# Side-chain swaps in a minibinder against a Fis family regulator

The target was a Fis family transcriptional regulator from Paraburkholderia.

Target sequence: MATPRKDKQRSRSDMEARRSKTLYLPLPRAEADPIILRFRMALETVRGGHADRLTVNLLATVVLLTRFLTEAGHGLLDLAVFDDAETALGNILKEGNETDVWTIGQPVTDILTVIVNEHDRQLRETRLQAIAEASRRFDRHFAPS

Starting minibinder: MREKSLRELLKEELEFNYKMFEKFKKKVEKVDDPELKELVEIVDEELKSGSPTLSFFFFLAIS

The predicted pose of the binder on its target:
Amino acid sequence: MATPRKDKQRSRSDMEARRSKTLYLPLPRAEADPIILRFRMALETVRGGHADRLTVNLLATVVLLTRFLTEAGHGLLDLAVFDDAETALGNILKEGNETDVWTIGQPVTDILTVIVNEHDRQLRETRLQAIAEASRRFDRHFAPS
Amino acid sequence: MREKSLRELLKEELEFNYKMFEKFKKKVEKVDDPELKELVEIVDEELKSGSPTLSFFFFLAIS
Repeated sequence: MATPRKDKQRSRSDMEARRSKTLYLPLPRAEADPIILRFRMALETVRGGHADRLTVNLLATVVLLTRFLTEAGHGLLDLAVFDDAETALGNILKEGNETDVWTIGQPVTDILTVIVNEHDRQLRETRLQAIAEASRRFDRHFAPS
Repeated sequence: MREKSLRELLKEELEFNYKMFEKFKKKVEKVDDPELKELVEIVDEELKSGSPTLSFFFFLAIS
């Protein structure tokens, strides 16, 4: 009968195991699904012919986050895919700022679909620490001065 | 004349959106609307956490 004082040690060990597991596991589906849904809804808005400034901004964001994760070793796409997407979205954003026309053509929509599908995989398969690092890199590039 | 890249244009866009949010916060201070004050506090907290990326775009989508 020698087990009296293991409650505190077990609880601390459980918390340490959970903390370590959380850092090396992907986001739970309940947290990941709303994120990817927003990007997929942006794609549907493009396909419906209703893309606007927000739509383009959301798609630019997923391109850059997906690229940063790929550069960190968590991607399957050639970086040239991201070069093409950034060039196309840059042209679209410039024209939109000048003319209020936010049209995204089918070839660009196809590239963006490939990128959003890759980001979906990254969110499902990439450990949380790496997702957080890519998000911090994004914020360092784009945070207001 | 060098054309701005996507990253330069997006940075300008996000800087503008941050300035608009700060103006909106000041307007909301003067409005008697508890739900709106709570929404602004949630967005402001998300921006300060160092992970503003998607939370700020969410705010713009619901405005």

All structures and binding changes came from computational prediction, not from experiment.

## Trial 1: L10F and P52R

In the starting binder, the first parent, Leu10 lay against the target's Asn57, Phe138 and Phe142, and Pro52 against its Asp139. Together, L10F and P52R were predicted to weaken binding, and the parent stayed. The variant could not be placed reliably, so no contacts explained the loss or singled out either swap.

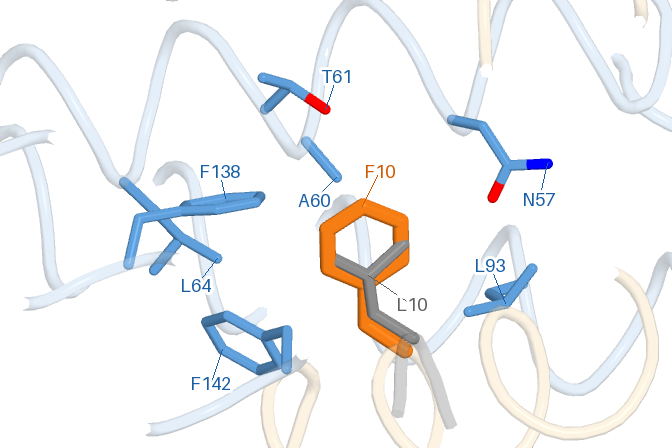
L10F near target Asn57, Phe138 and Phe142, with the old side chain gray, the new one orange and target residues blue. In every panel, a dashed line is a polar contact in that particular model; the text follows the consensus of the predictions, so the two can differ.

## Trial 2: F56I, F57L and I62S

These swaps fell in the binder's third helix, where Phe57 touched target Leu54, Asn57, Leu58 and Thr61, while Phe56 and Ile62 had no stable partners. The variant was a better predicted binder and became the parent.

Binder Leu57 kept those contacts except target Leu54, and Ser62 grazed target Arg38. Elsewhere, binder Phe58 reached target Ile35, and binder Glu13 reached target Leu93. Less bulk may have let the helix settle more closely, though no swap was tested alone.

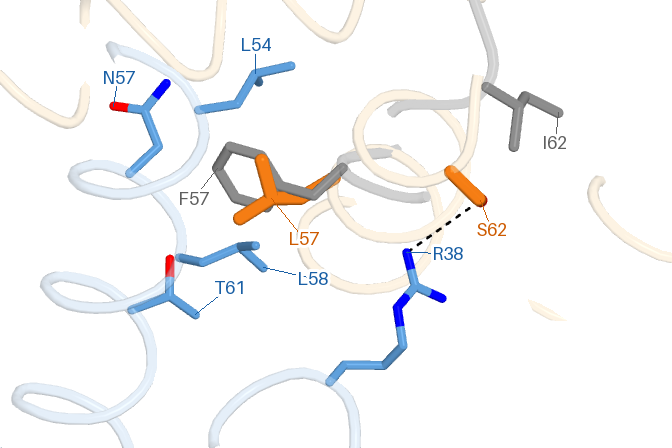
F57L and I62S with target Arg38, Leu54, Asn57, Leu58 and Thr61.

## Trial 3: E3I and L6F

Binder Glu3 formed a salt bridge with target Lys94, and binder Leu6 sat among target Ala60, Glu86, Leu89 and Gly90. Swapping both left predicted binding about the same, so the parent was retained.

The new Phe6 added target Leu64 and Leu93, but Ile3 could not make the salt bridge, and binder Arg7 and Leu10 lost some packing. Gains and losses may have cancelled.

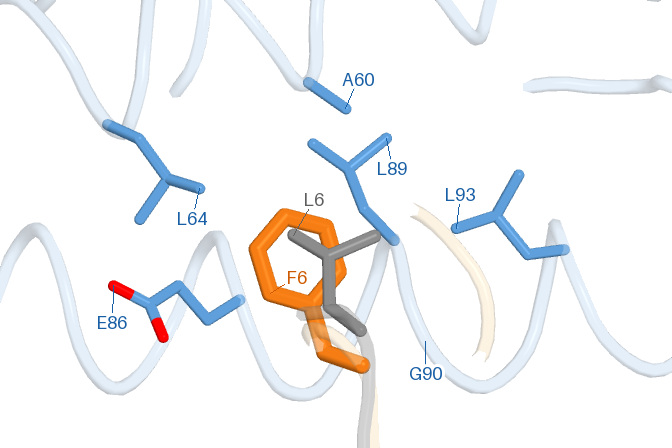
L6F among target Ala60, Leu64, Glu86, Leu89, Gly90 and Leu93.

## Trial 4: R7V and L10I

Binder Arg7 paired with target Glu86 and lay along its Leu64 and Phe142, despite the nearby positive charges of target Arg67 and Arg137. Binder Leu10 touched target Asn57, Ala60, Phe138 and Phe142. The double swap gave a far poorer predicted binder and was dropped.

No dependable pose emerged. Valine cannot form arginine's salt bridge, and both replacements branch close to the backbone, which tends to suit helices less well. Either effect could have contributed.

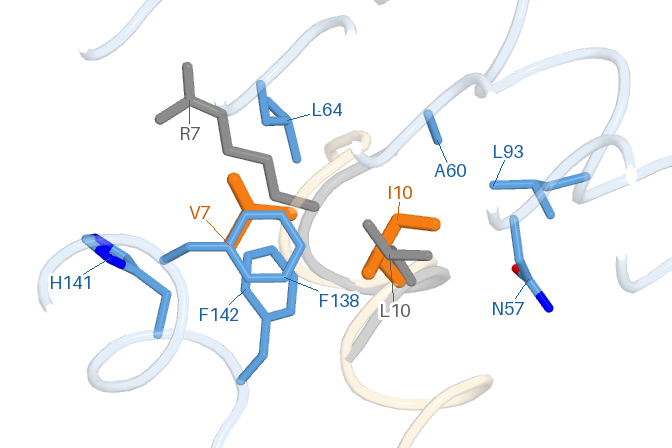
R7V and L10I beside target Asn57, Ala60, Leu64, Phe138 and Phe142.

## Trial 5: F16R, P52R and T53V

Binder Phe16 had no regular target contact, and Pro52 rested on target Asp139. Binder Thr53 touched target Phe138 and hydrogen-bonded to its Asp139. The swaps were predicted to strengthen binding, and all were carried forward.

Val53 gave up threonine's side-chain hydrogen bond but fitted against target Phe138, Phe142 and Ala143. Both it and binder Arg52 made backbone hydrogen bonds with target Asp139. A nonpolar side chain plausibly suited this aromatic patch, although the credit could not be divided. The gain came even with binder Arg16 near the similarly charged target Arg53.

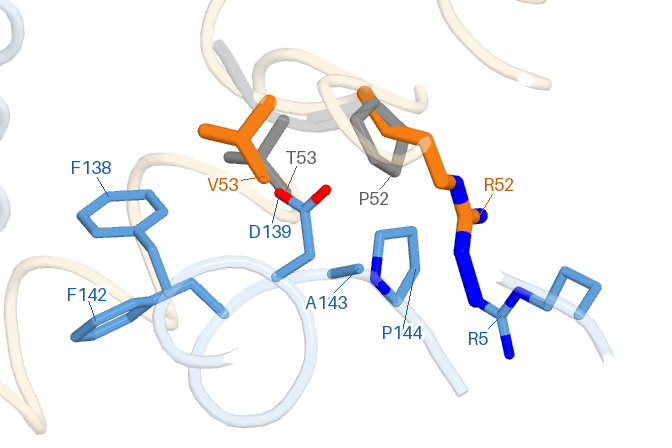
T53V and P52R with target Phe138, Asp139, Phe142 and Ala143.

## Trial 6: K4T, R7I, E13Y and L57H

Binder Lys4 brushed target Lys94, while the binder's Arg7 and Glu13 formed salt bridges with target Glu86 and Arg53, respectively. Glu13 also hydrogen-bonded to target Asn57, and binder Leu57 touched target Leu58 and Thr61. Predicted binding weakened sharply, and the parent stood.

The variant had no trustworthy placement. Removing both salt bridges was a plausible cause, but the other changes could not be excluded.

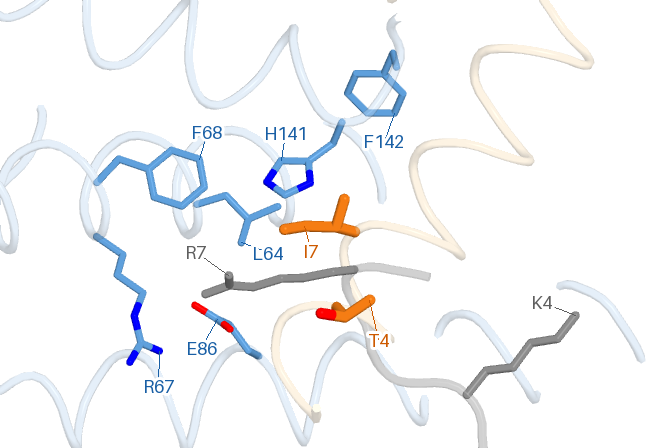
R7I and K4T, shown with target Leu64, Arg67, Glu86 and Phe142.

## Trial 7: L14M and S63I

Binder Leu14 leaned on target Phe138 and Phe142, whereas the binder's terminal Ser63 had no lasting contact. This pair made a better predicted binder, which became the parent.

Met14 touched target Asn57 and Phe142, and Ile63 remained unengaged. Binder Lys11 moved its hydrogen bond from the backbone of target His141 to that of Ala143, and binder Leu57 regained target Asn57. Flexible methionine may have eased the fit of its neighbours.

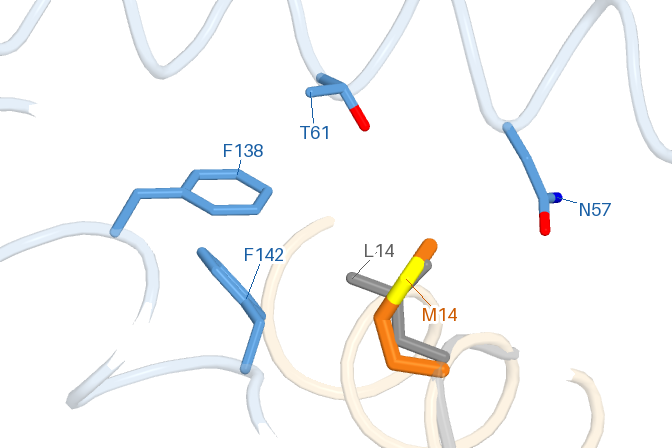
L14M beside target Asn57, Thr61, Phe138 and Phe142.

## Trial 8: E15I and L57S

Binder Glu15 only skimmed target Pro144, while binder Leu57 contacted target Asn57, Leu58 and Thr61. The swaps made little difference to predicted binding and were not kept.

Ile15 settled onto target Pro144, but the short Ser57 hardly reached target Leu58, and binder Phe58 lost target Ile35. Either the changes offset each other or these contacts mattered little.

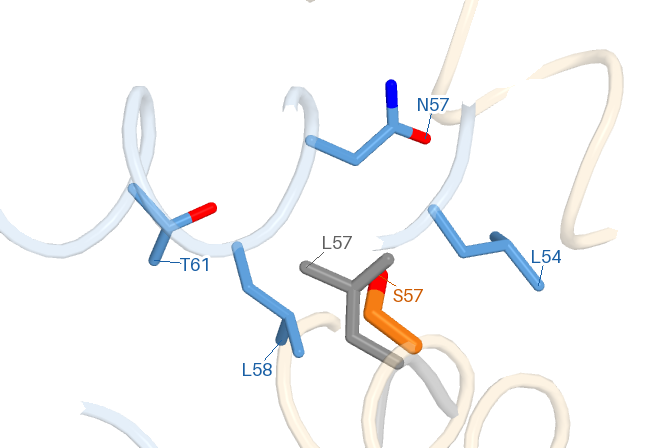
L57S facing target Leu54, Asn57, Leu58 and Thr61.

## Trial 9: L10F and S51K

Binder Leu10 now touched target Ala60, Phe138 and Phe142, and Ser51, in a binder loop, lightly met target Asp139. The pair was predicted to strengthen binding and entered the parent.

Phe10 kept leucine's partners and added target Asn57, Thr61 and Leu64, while binder Lys51 made a backbone hydrogen bond with target Asp139. The ring probably filled this largely nonpolar hollow more completely. L10F had also appeared in the poorer predicted binder of trial 1, so the accompanying swap or the surrounding sequence evidently mattered.

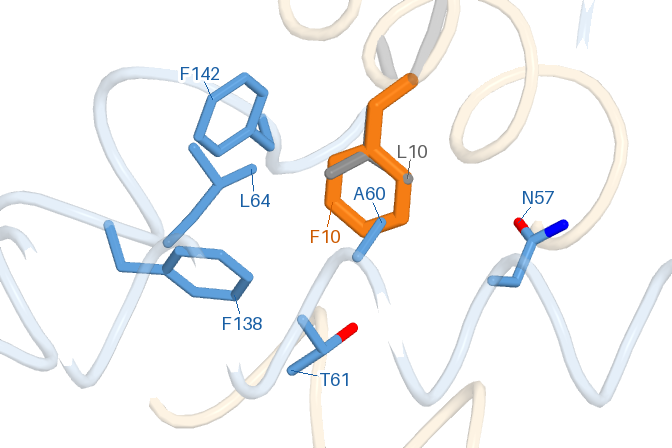
L10F among target Asn57, Ala60, Thr61, Leu64, Phe138 and Phe142.

## Trial 10: E3N and Y18R

Binder Glu3 still paired with target Lys94, and binder Tyr18 lay on target Pro144. Predicted binding was essentially unchanged by the swaps, and the parent remained.

Asn3 lost the salt bridge, whereas Arg18 touched target Pro144 and Ser145 and hydrogen-bonded to the latter's backbone. As in trial 3, the bridge appeared dispensable, or at least replaceable by contacts elsewhere.

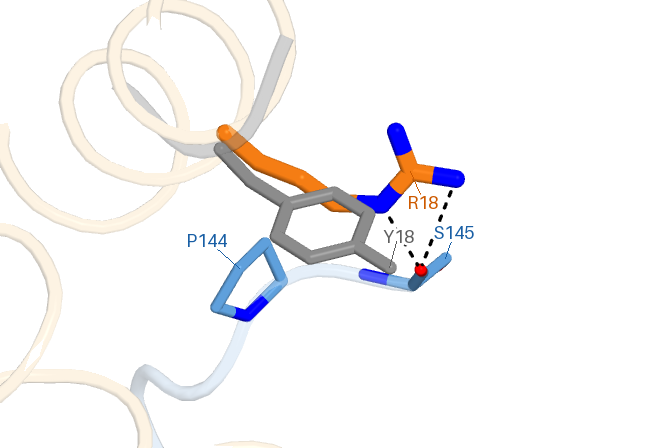
Y18R next to target Pro144 and Ser145.

## Trial 11: E15F and N17Q

Binder Glu15 rested against target Pro144, and binder Asn17 hydrogen-bonded to target Asn57. The variant was a much poorer predicted binder and was discarded.

Phe15 still met target Pro144, but Gln17 lost the hydrogen bond and only grazed target Arg53, Leu54 and Asn57. Glutamine carries the same amide on a longer arm, which may have spoiled the geometry. An effect of the bulky Phe15 remained possible.

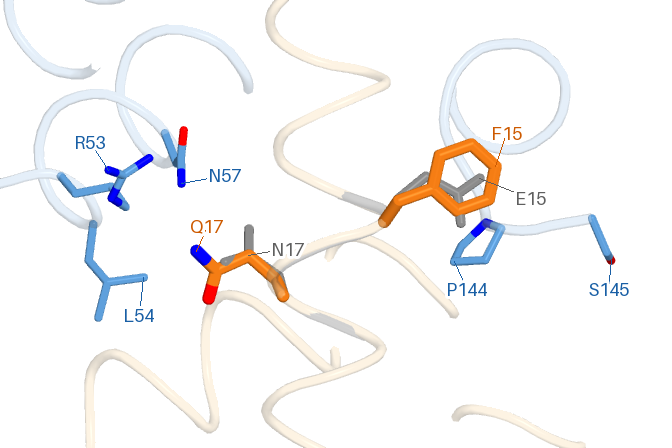
N17Q and E15F with target Arg53, Leu54, Asn57 and Pro144.

## Trial 12: R7H, R16Q, V53L and L54Y

Binder Arg7 bridged to target Glu86, and Arg16 lay against target Arg53. Binder Val53 occupied the target's Phe138, Phe142 and Ala143 patch, while binder Leu54 touched target Phe39. The combination was predicted to weaken binding and was set aside.

His7 kept its packing without the salt bridge, and Gln16 disengaged. Leu53 instead met target Leu27 and Ile131, while Tyr54 touched target Ile35 and Leu65 and hydrogen-bonded to its His119. These different partners suggested that the larger side chains had displaced the third helix.

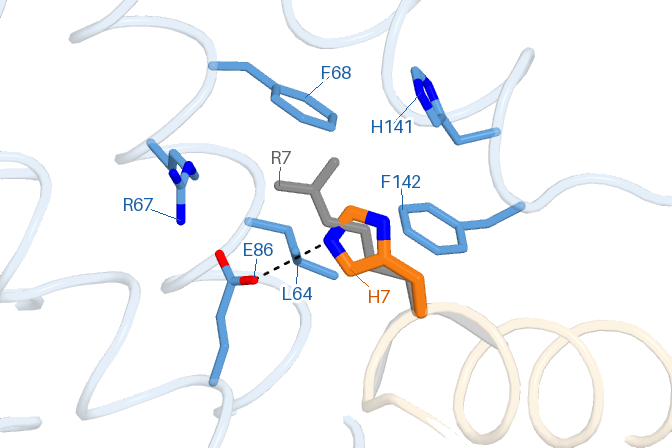
R7H near target Leu64, Arg67, Glu86 and Phe142.

## Trial 13: F10L, K51N and R52A

Binder Phe10 filled the hollow beside target Phe138 and Phe142. The binder's Lys51 and Arg52 made backbone hydrogen bonds with target Asp139, and Arg52 also engaged target Ala143 and Pro144. Predicted binding held roughly level, leaving the parent in place.

Leu10 reached less of the target and Ala52 kept only the backbone bond, but Asn51 added a hydrogen bond to target Ser135, and binder Leu57 gained target Leu58 and Thr61. Those gains may have compensated; neither Phe10 nor Arg52 seemed essential.

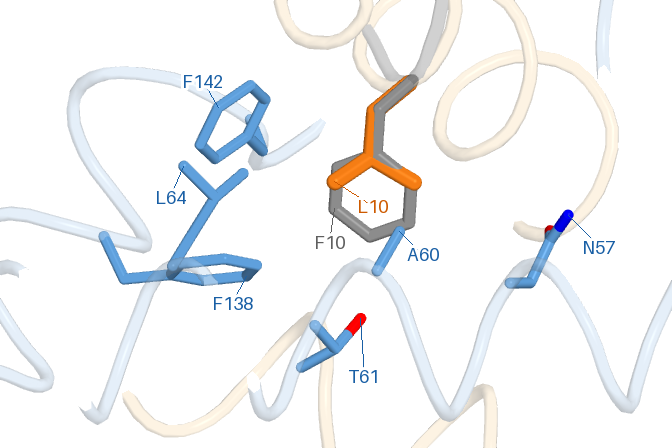
F10L amid target Asn57, Thr61, Leu64, Phe138 and Phe142.

## Trial 14: Y18W, V53W and F58D

Binder Tyr18 touched target Pro144, and Val53 touched target Phe138, Phe142 and Ala143. Binder Phe58 lay among target Ile35, Arg38, Phe39 and Leu58. These swaps were predicted to weaken binding greatly, and none was kept.

Trp18 stayed on target Pro144, but Trp53 moved to target Ile35, Leu65 and Ile131, and Asp58 held no stable contact. Tryptophan was probably too large for valine's site, echoing trial 12, and a charged aspartate was unlikely to suit the mostly hydrophobic surface that Phe58 had covered.

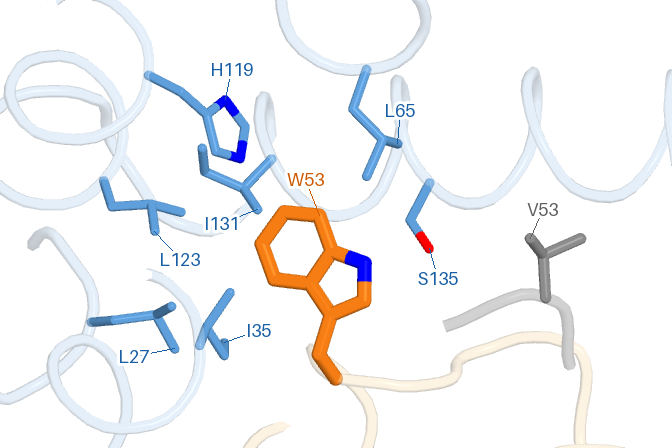
V53W with target Ile35, Leu65 and Ile131, with the old binder superimposed on the new pose.

## Trial 15: K51M and I56M

Binder Lys51 shared a backbone hydrogen bond with target Asp139, and binder Ile56 touched target Pro144. The methionine pair made a poorer predicted binder, so the parent continued.

Met51 only brushed target Ser135 and Asp139, and Met56 had no consistent partner. Binder Val53 also lost target Phe142, and binder Leu57 lost target Asn57, suggesting a loosening along the third helix.

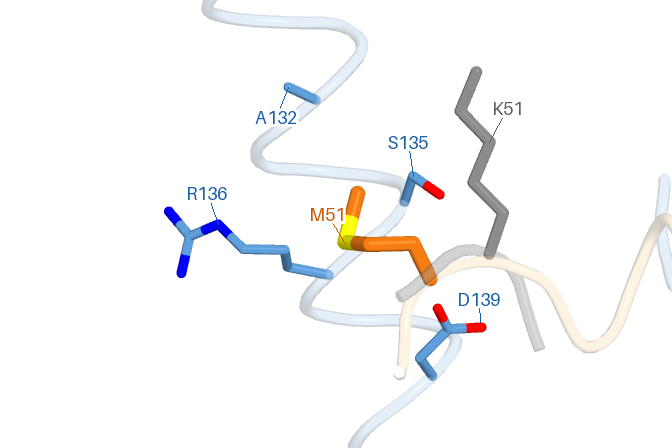
K51M near target Ala132, Ser135, Arg136 and Asp139.

## Trial 16: V28A and L36A

Val28, in the binder's first helix, and Leu36, in its second, had no persistent contact with the target. Trimming both to alanine was predicted to strengthen binding, and the variant became the parent.

Neither alanine engaged the target, and the binder's Ile56 and Phe58 actually lost contacts. The interface contacts did not explain this gain.

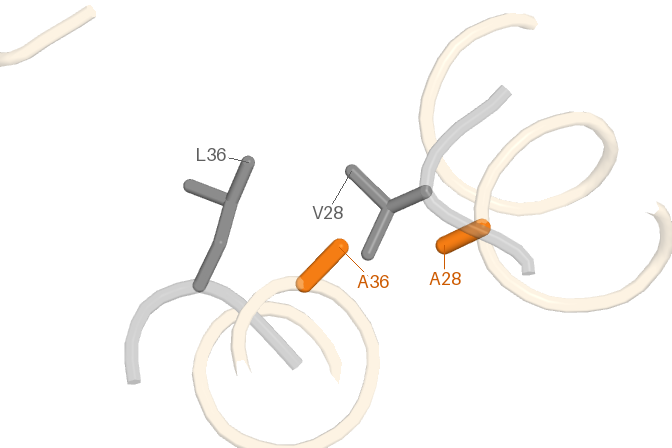
V28A and L36A, with no target residue near enough to show.

## Trial 17: E22K, V43T, K51N and L54I

The binder's Glu22 and Val43 had no regular target partners. Its Lys51 now just skimmed target Ser135 and Asp139, and its Leu54 touched target Phe39 and Leu65. The result was a better predicted binder, and all the swaps were kept.

Asn51 hydrogen-bonded to target Ser135 and restored the backbone bond with target Asp139. Ile54 retained target Leu65, while Lys22 and Thr43 stayed unengaged. Binder Glu15 gained a hydrogen bond to the backbone of target Ser145. The short amide of Asn51 may have helped anchor the loop, but it was never tested alone and had also appeared in the neutral trial 13.

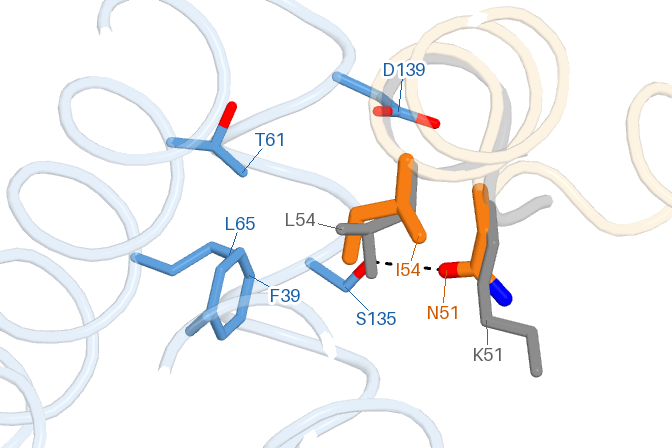
L54I and K51N with target Phe39, Leu65, Ser135 and Asp139.

## The final design

Trial 17 gave the best design overall, a far better predicted binder than the start, with a confidently modelled interface. It carried L10F, L14M, F16R, E22K, V28A, L36A, V43T, S51N, P52R, T53V, L54I, F56I, F57L, I62S and S63I.

Final sequence: MREKSLRELFKEEMERNYKMFKKFKKKAEKVDDPEAKELVEITDEELKSGNRVISILFFLASI

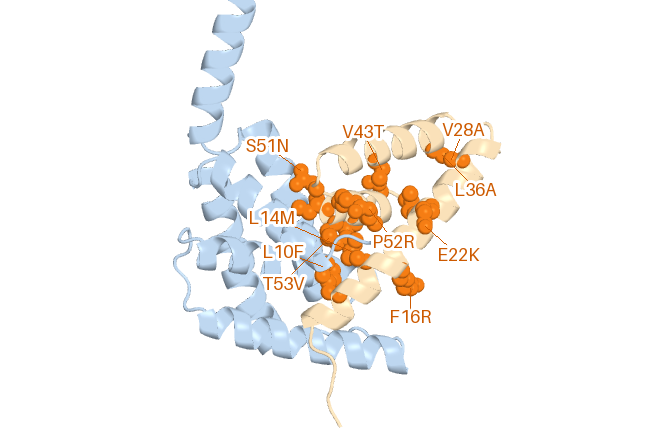
The whole final complex, with the target pale blue, the binder pale orange and side chains that differ from the start as orange spheres.

## What this target wanted from a binder

Along the binder's first helix, the predictions favored hydrophobic side chains at positions 6, 9, 10 and 14, covering target Ala60, Leu64, Leu93, Phe138 and Phe142. Position 10 accommodated phenylalanine or leucine. Polar contacts flanked this strip, with binder Arg7 paired to target Glu86, Glu13 to target Arg53, and Asn17 to target Asn57.

Around the third helix, the favored arrangement had a compact valine at binder position 53, backbone hydrogen bonds with target Asp139, and asparagine at 51 reaching target Ser135. Binder Leu57 and Phe58 covered the nonpolar surface around target Leu58 and Ile35.

The predictions argued against enlarging binder position 53, placing aspartate at 58, pairing methionines at 51 and 56, or removing the polar contacts at 7, 13 and 17. Each warning came from swaps made in groups, so it applied most securely to the combinations tried.